# Shaping a minibinder against a Bastillevirus protein

The starting design is an 89-residue minibinder that lays its second helix across a sheet of the target, a membrane-bound Bastillevirus protein (possibly one domain of it). Helices 1 and 3 touch the target's V42 loop, and the binder's strand pairs with target V60 to V64. All structures and binding outcomes here come from computation, and none has been measured.

Target: MNGIADLSKLEGYDELHKSVTVATFRDSSDPIRMEVALFEVVDGEAFVELFSKDEKDGDVVSIVLDEGKVDELIEALQKAKKLKEELYYVY

Starting binder: MSEEEEILKKVKENPDLKPFVVQVQPMAARIGFPITQIDIARIALRIFERSGIKKAPTAIKYPKEVQEVETEEEFEKEVEKEFKKYYKR

In silico complex, binder last:
């Protein structure tokens, strides 16, 4: 670890599971809550989790991103955002 | 060498085992199941060795049955059931 902040000092850190929610996304009209979390496994390696929960029925989906997938997702999201801005700028 | 140190060594040395640990841990965290990282690794190891499954899934759904487990034995059983959905018996 590059000696920055101790994970345990972050707000919302779960010491038992060594995880922290980094961001939460939820539209006020949408029963779906989405989160991005960081968690550390027993050998000290960290992973990013994409999480969603349907607050009406309790269904949960969890996707863990391994090495490289985080960067790929960031690039894909940026591309989709650019295309949306370019193709749907009518007015 | 303690049993815990042996489990940790197996996770570090076996690339097929570690993805099981990586998938089990967030399941425990999201349902608030009070279990340690070593116990999670031990469960993952047992499932890995017992089931013959060689590849952990990258995405998991948590039906209500998984969210209602109360014991480690129930948790392990539900985790293994979810992993088996992604592979032939």
């Amino acid at each position: 670890m590059n000696g920055i902040a101790d994970l345990s000092k972050l707000e919302g850190y779960d010491e038992l599971h060594k995880s922290v929610t980094v961001a939460t996304f939820r539209d006020s009209s949408d029963p779906i809550r989405m989160e991005v979390a960081l968690f550390e496994v027993v050998d000290g390696e960290a992973f990013v989790e994409l999480f969603s929960k349907d607050e009406k029925d309790g269904d949960v989906v969890s996707i863990v991103l391994d090495e490289g997938k985080v960067d790929e997702l960031i690039e894909a999201l940026q591309k989709a955002k650019k295309l949306k801005e370019e193709l749907y700028y009518v007015y | 060498m303690s049993e815990e140190e042996e489990i940790l060594k197996k996770v570090k040395e076996n690339p097929d085992l570690k993805p099981f640990v990586v998938q089990v841990q967030p399941m425990a965290a999201r349902i608030g199941f009070p279990i340690t990282q070593i116990d999670i690794a031990r469960i993952a190891l047992r499932i890995f060795e017992r089931s013959g499954i060689k590849k952990a899934p990258t995405a998991i759904k948590y039906p209500k049955e998984v969210q209602e487990v109360e014991t480690e034995e129930e948790f392990e059983k539900e985790v293994e059931k979810e992993f088996k959905k992604y592979y032939k018996r």

Each trial makes its substitutions in the best design so far and is compared with it.

## Helix 2 and the strand

Q: Which way does V11K+R30Y shift affinity for the target?

A: Sharply downward, by prediction, with no reliable placement of the binder. In helix 1, V11 has been touching target V42, while R30 in helix 2 forms salt bridges with target E35 and E49. Charging a hydrophobic contact or removing those bridges could each be costly.

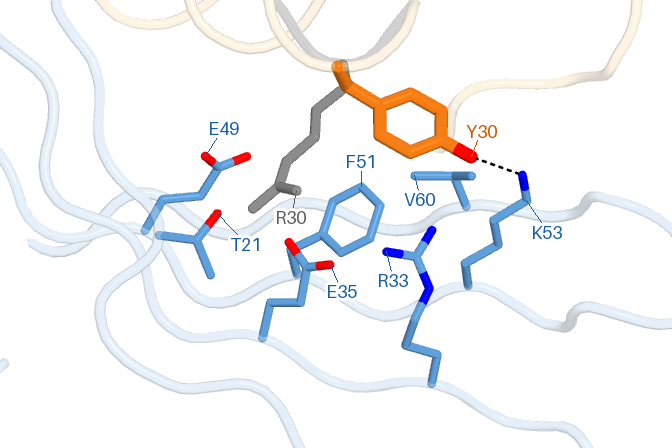
R30Y near target R33, E35 and E49, with the old side chain gray, the new one orange and target residues blue. Throughout, dashed lines are the polar contacts of just the one model drawn; the text follows the consensus of the predictions, so the two can differ.

Q: Would you call Y62M+K64P a gain or a loss for binding?

A: Seemingly neither; the prediction is a wash. M62 in the strand keeps tyrosine's backbone hydrogen bond and packing with target V60, but loses target S62. Just beyond, P64 rests on target G58. The aromatic ring appears dispensable.

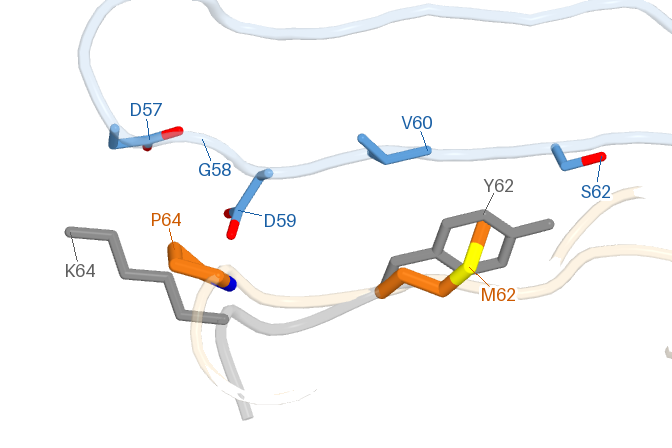
Y62M+K64P beside target G58, V60 and S62.

Q: Does P19M+V22A give better affinity than the best design so far?

A: Yes, predicted affinity improves, and both substitutions are carried forward. In helix 2, M19 reaches target F47, where proline had no lasting contact. A22 keeps target F39 and F47 but releases V64. Binder V21 now meets target V41, although T58 loses its backbone bond to target V64. A smaller residue may let the helix settle closer, but neither substitution is tested alone.

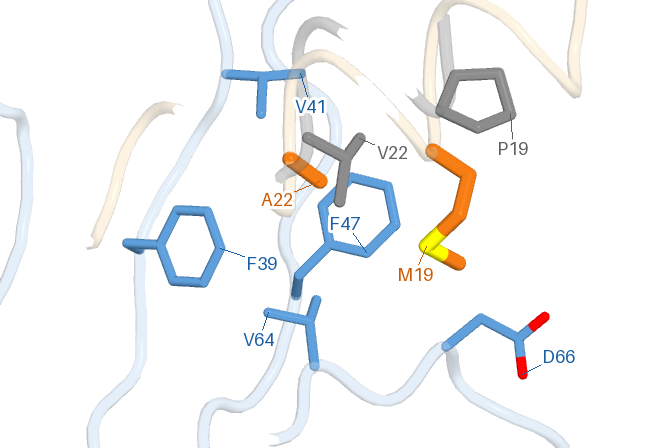
P19M+V22A near target F39, F47 and V64.

## Around target F39 and V42

Q: In which direction does Q37F+K64H move affinity?

A: Downward; affinity likely drops. In helix 3, Q37 hydrogen-bonds to the backbone of target E40 and V41, which phenylalanine's ring cannot do. H64 also gives up lysine's bond to the target D57 backbone. Added packing apparently fails to compensate.

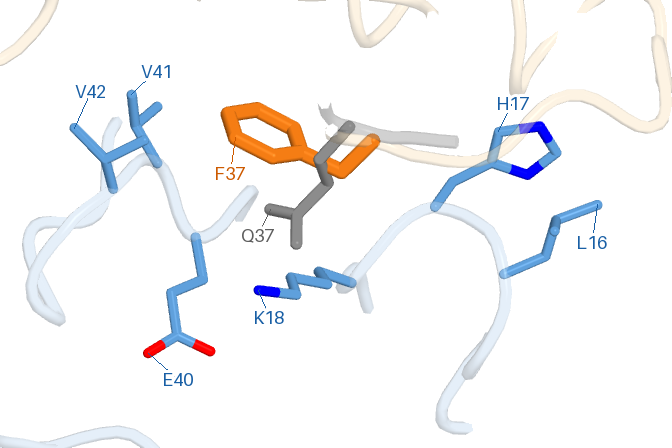
Q37F near target K18, E40, V41 and V42.

Q: In your view, is A22G+Q25D a gain or a loss?

A: A large predicted loss. G22 has no methyl group to rest on target F39 and F47. Q25, one turn along, bonds to the backbone of target H17 and E40, but the shorter aspartate only grazes them and has no side-chain hydrogen to donate.

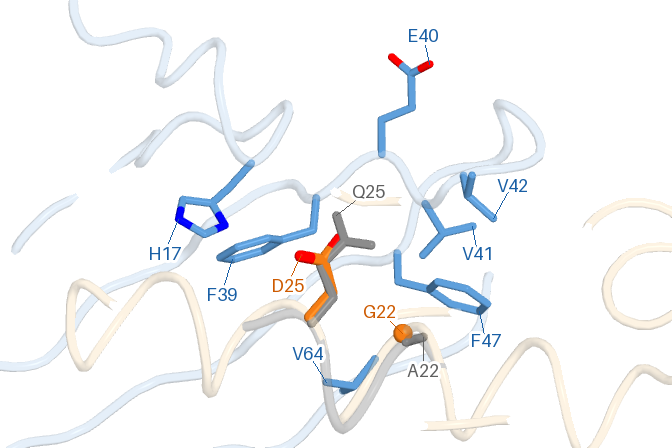
A22G+Q25D near target H17, F39, E40 and F47.

Q: Does A22P+Q37E improve affinity?

A: No, predicted affinity is far poorer, and no dependable binding arrangement emerges. Proline may distort helix 2 over target F39 and F47, while glutamate lacks the amide that Q37 offers the target backbone.

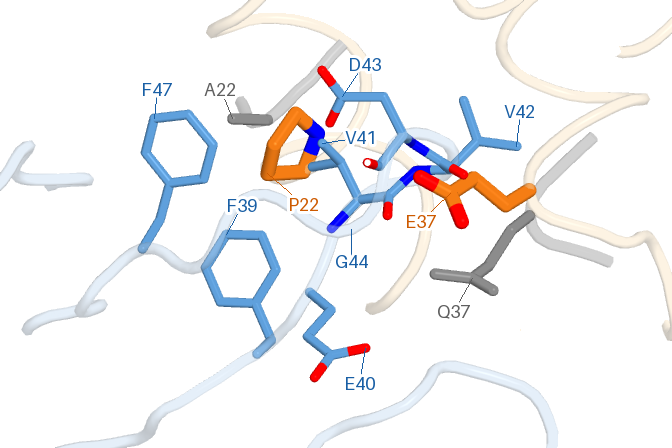
A22P+Q37E near target F39, E40 and F47, with the variant laid onto the earlier design's pose.

## Along helix 2 and the following loop

Q: Can you predict how R30E+F33Y shifts affinity?

A: Downward; affinity likely falls. E30 trades salt bridges with target E35 and E49 for new ones with target R33 and K53. In the loop, Y33 loses the backbone hydrogen bond that F33 makes to target H17. Relieving the like-charge pairing with target R33 appears insufficient.

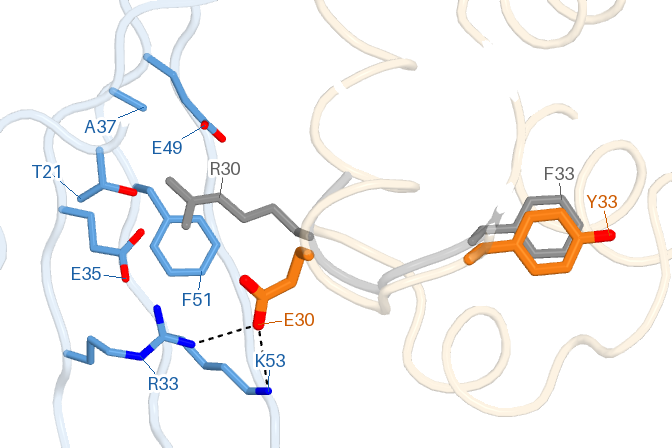
R30E+F33Y, with target R33, E35, E49 and K53.

Q: Would you judge Q23E+R30E a gain or a loss?

A: A loss, as modelled. E23 touches target V64 just as glutamine does, while E30 lies against target F51 and V60 without any salt bridge. Two declines sharing R30E suggest that arginine suits this patch better.

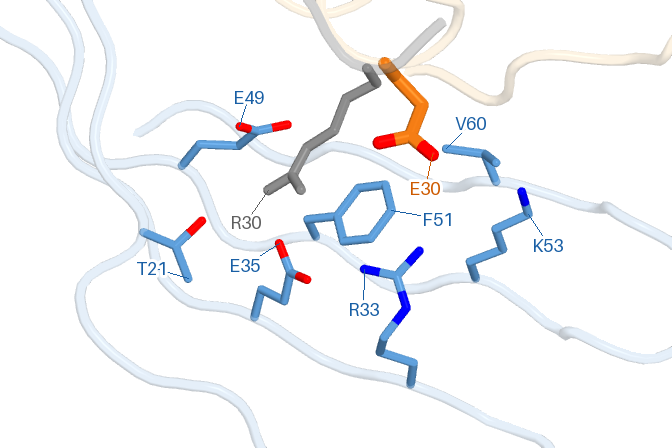
R30E near target E35, E49, F51 and V60.

Q: Does A22E+Q25L beat the best design so far?

A: No, computed affinity is much poorer. E22 puts a charge against target F47 and loses F39. L25 packs against target H17 and F39 but cannot make glutamine's hydrogen bonds. Each substitution seems to supply the opposite of the chemistry its site needs.

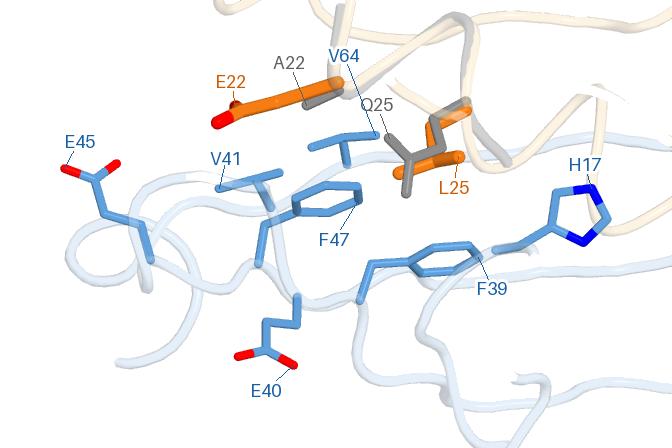
A22E+Q25L near target H17, F39, E40 and F47.

## The strand and its surroundings

Q: Which way does I35T+I60V push affinity?

A: Downward, the prediction says. Loop position 35 has little contact either way, and V60 in the binder's strand keeps its backbone bond to target S62. Binder F33 and Q67 lose hydrogen bonds, but the local contacts explain little.

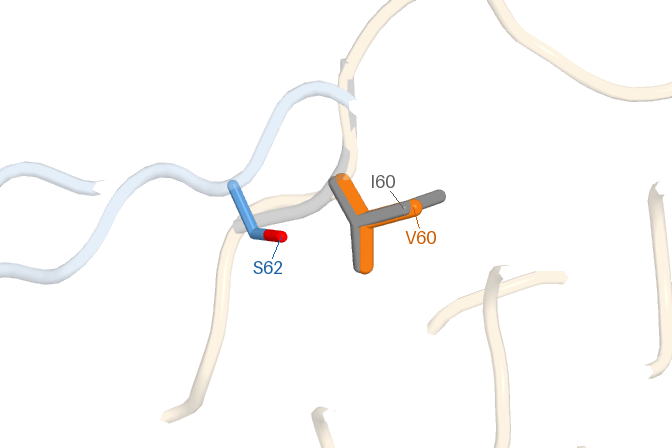
I60V beside target S62.

Q: Is A22P+Y87L a gain or a loss, would you say?

A: A heavy predicted loss. P22 exchanges target F39 for V41, and helix 1 loses contacts with target V42 and D43. Position 87 in helix 5 stays off the interface. Proline is the likelier cause, though L87 could affect the fold.

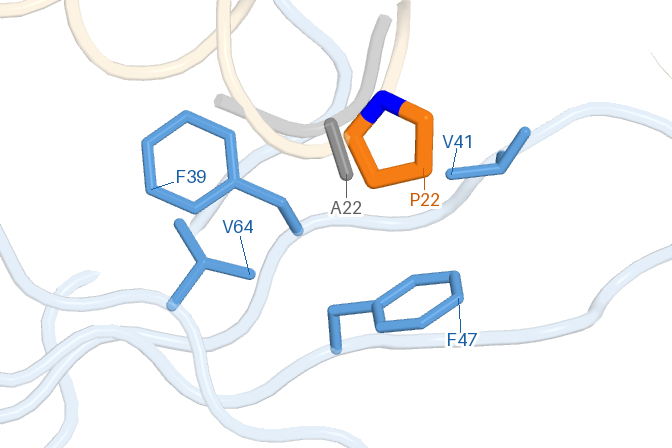
A22P near target F39, V41 and F47.

Q: Does K12M+I60R give better affinity?

A: No, it is predicted to be far poorer, and the binder's position becomes uncertain. M12 removes a positive charge beside target D43, and R60 places a long, charged side chain where the strand pairs with target S62. Their effects cannot be separated.

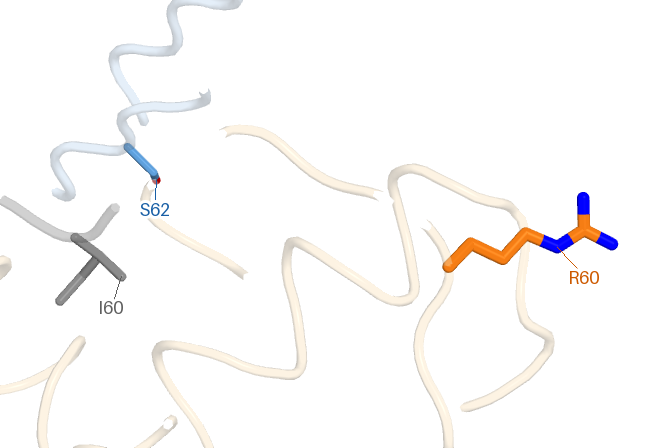
I60R near target S62, with the variant laid onto the earlier design's pose.

Q: In which direction does Q37W+K61Y take affinity?

A: Downward; affinity likely declines. Y61 in the strand gains a hydrogen bond to target D59. W37, like phenylalanine before it, packs against target K18, V41 and V42 but loses the bonds to the backbone, which probably matter more than bulk.

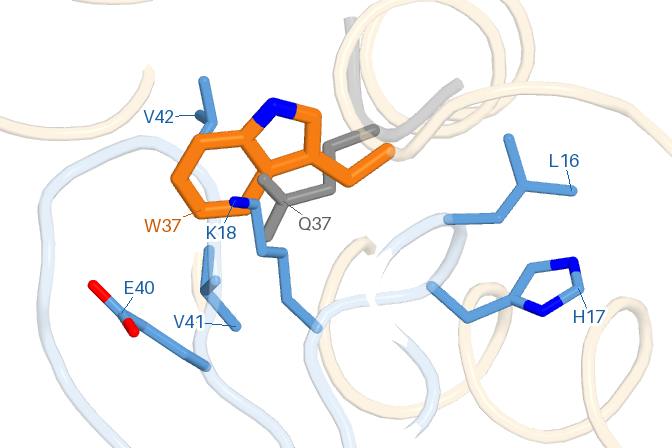
Q37W near target K18, E40, V41 and V42.

## Around target H17 and the nearby loops

Q: Would you call A29S+K64A a gain or a loss?

A: A predicted gain, and both substitutions are kept. S29 in helix 2 adds a hydrogen bond to target H17 while preserving the packing. A64 trades a bond to target D57 for contact with G58, and binder I35 replaces F33 in bonding to target H17. The small hydroxyl is a plausible contributor, but it is not isolated.

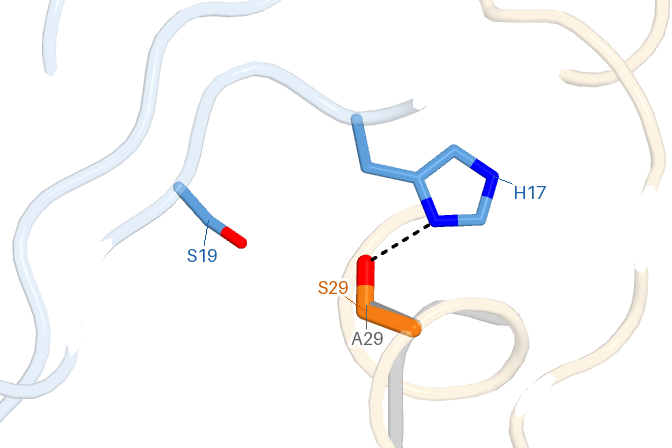
A29S beside target H17 and S19.

Q: Does F33I+I35D improve on the best design so far?

A: No, modelled affinity is poorer. I33 makes no lasting contact, D35 loses the backbone bond to target H17, and binder S29 loses its bond there too. The original hydrophobic pair may help position this loop.

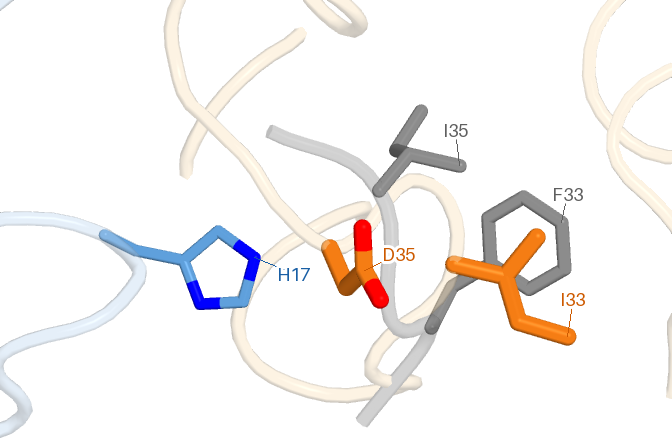
F33I+I35D near target H17.

Q: Which way does K18G+I35F shift affinity?

A: Steeply downward, by prediction. Glycine removes helix 2's salt bridges to target D43 and E45 and most of its packing at that position. F35 keeps the backbone bond to target H17, although S29 loses its own. The missing lysine is the likelier explanation.

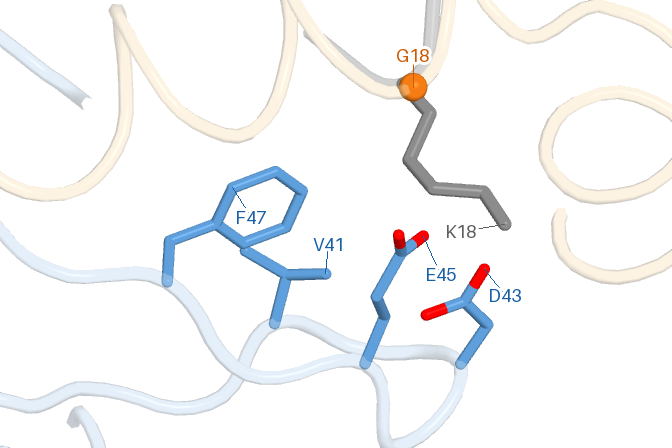
K18G near target D43, E45 and F47.

Q: In your view, is A41M+Y62A a gain or a loss?

A: A large computed loss. M41 in helix 3 reaches target V42, but binder K18 loses its bridge to target D43, even as K12 gains one. A62 loses both packing and backbone pairing with target V60. Since methionine kept both, the strand may need a sizeable side chain here.

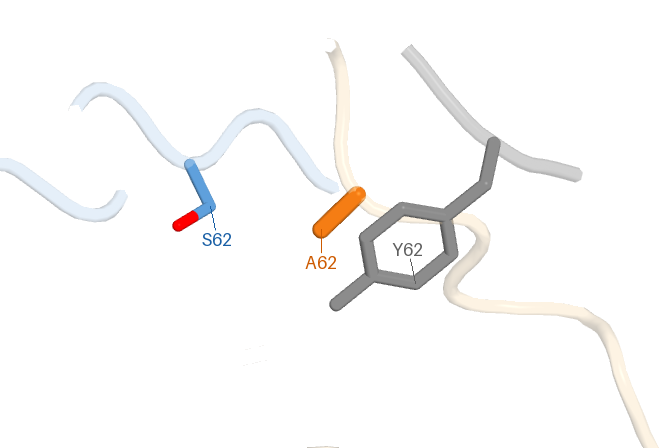
Y62A near target S62, with the old binder laid onto the new pose.

Q: Does I38E+A41P give better affinity?

A: No, expected affinity is far poorer. E38 abandons isoleucine's hydrophobic contact with target V42. P41 touches that valine but may bend helix 3, and binder S29 loses its bond to target H17.

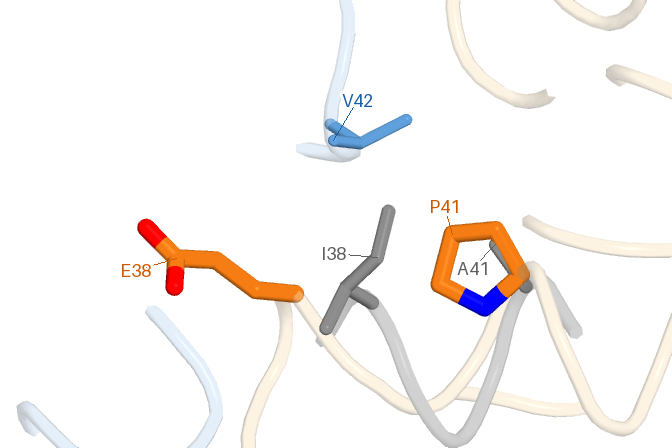
I38E+A41P beside target V42.

Q: Can you predict the direction for P26D+S29N?

A: Downward; affinity likely drops. D26 in helix 2 gains a hydrogen bond to target S62 but brings a negative charge close to target E49. N29 touches target H17 without serine's bond, and binder Q25 loses both bonds to the target backbone, perhaps because the helix shifts.

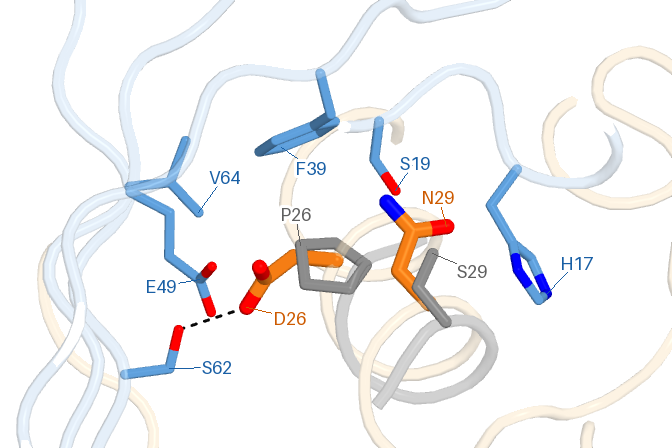
P26D+S29N near target H17, F39, E49 and S62.

## What this target wants

The best design overall carries P19M+V22A+A29S+K64A. It is predicted to bind far better than the start, with a confidently modelled interface.

Final binder: MSEEEEILKKVKENPDLKMFVAQVQPMASRIGFPITQIDIARIALRIFERSGIKKAPTAIKYPAEVQEVETEEEFEKEVEKEFKKYYKR

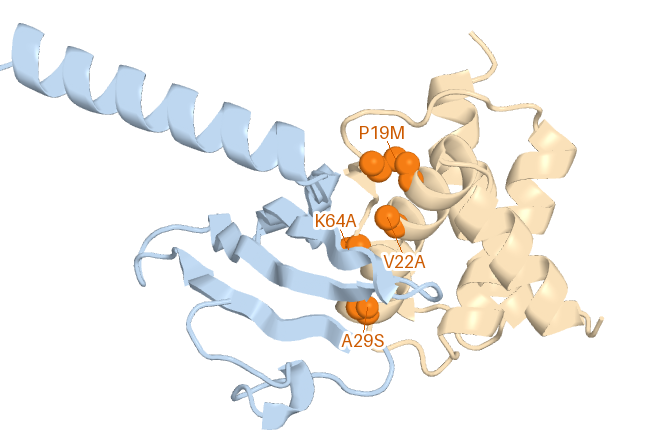
The final complex, with the target pale blue, the binder pale orange and side chains that differ from the start as orange spheres.

Because substitutions came in pairs, preferences at single positions are inferences. Over target F39 and F47, the predictions favor a small hydrophobic residue at binder position 22, with methionine at 19. They favor glutamines at 25 and 37 to bond with the target backbone, and serine at 29 beside target H17.

They also favor positive charges at binder 18 and 30, facing target D43/E45 and E35/E49 respectively, and hydrophobic V11 and I38 against target V42. The binder's strand should stay paired with target V60 and S62, with isoleucine at 60, a substantial side chain at 62 and alanine just beyond at 64.

The predictions discourage glycine, proline or glutamate at 22, acids at 26 and 30, aromatic rings or glutamate at 37, and trading the glutamines' hydrogen bonds for extra packing.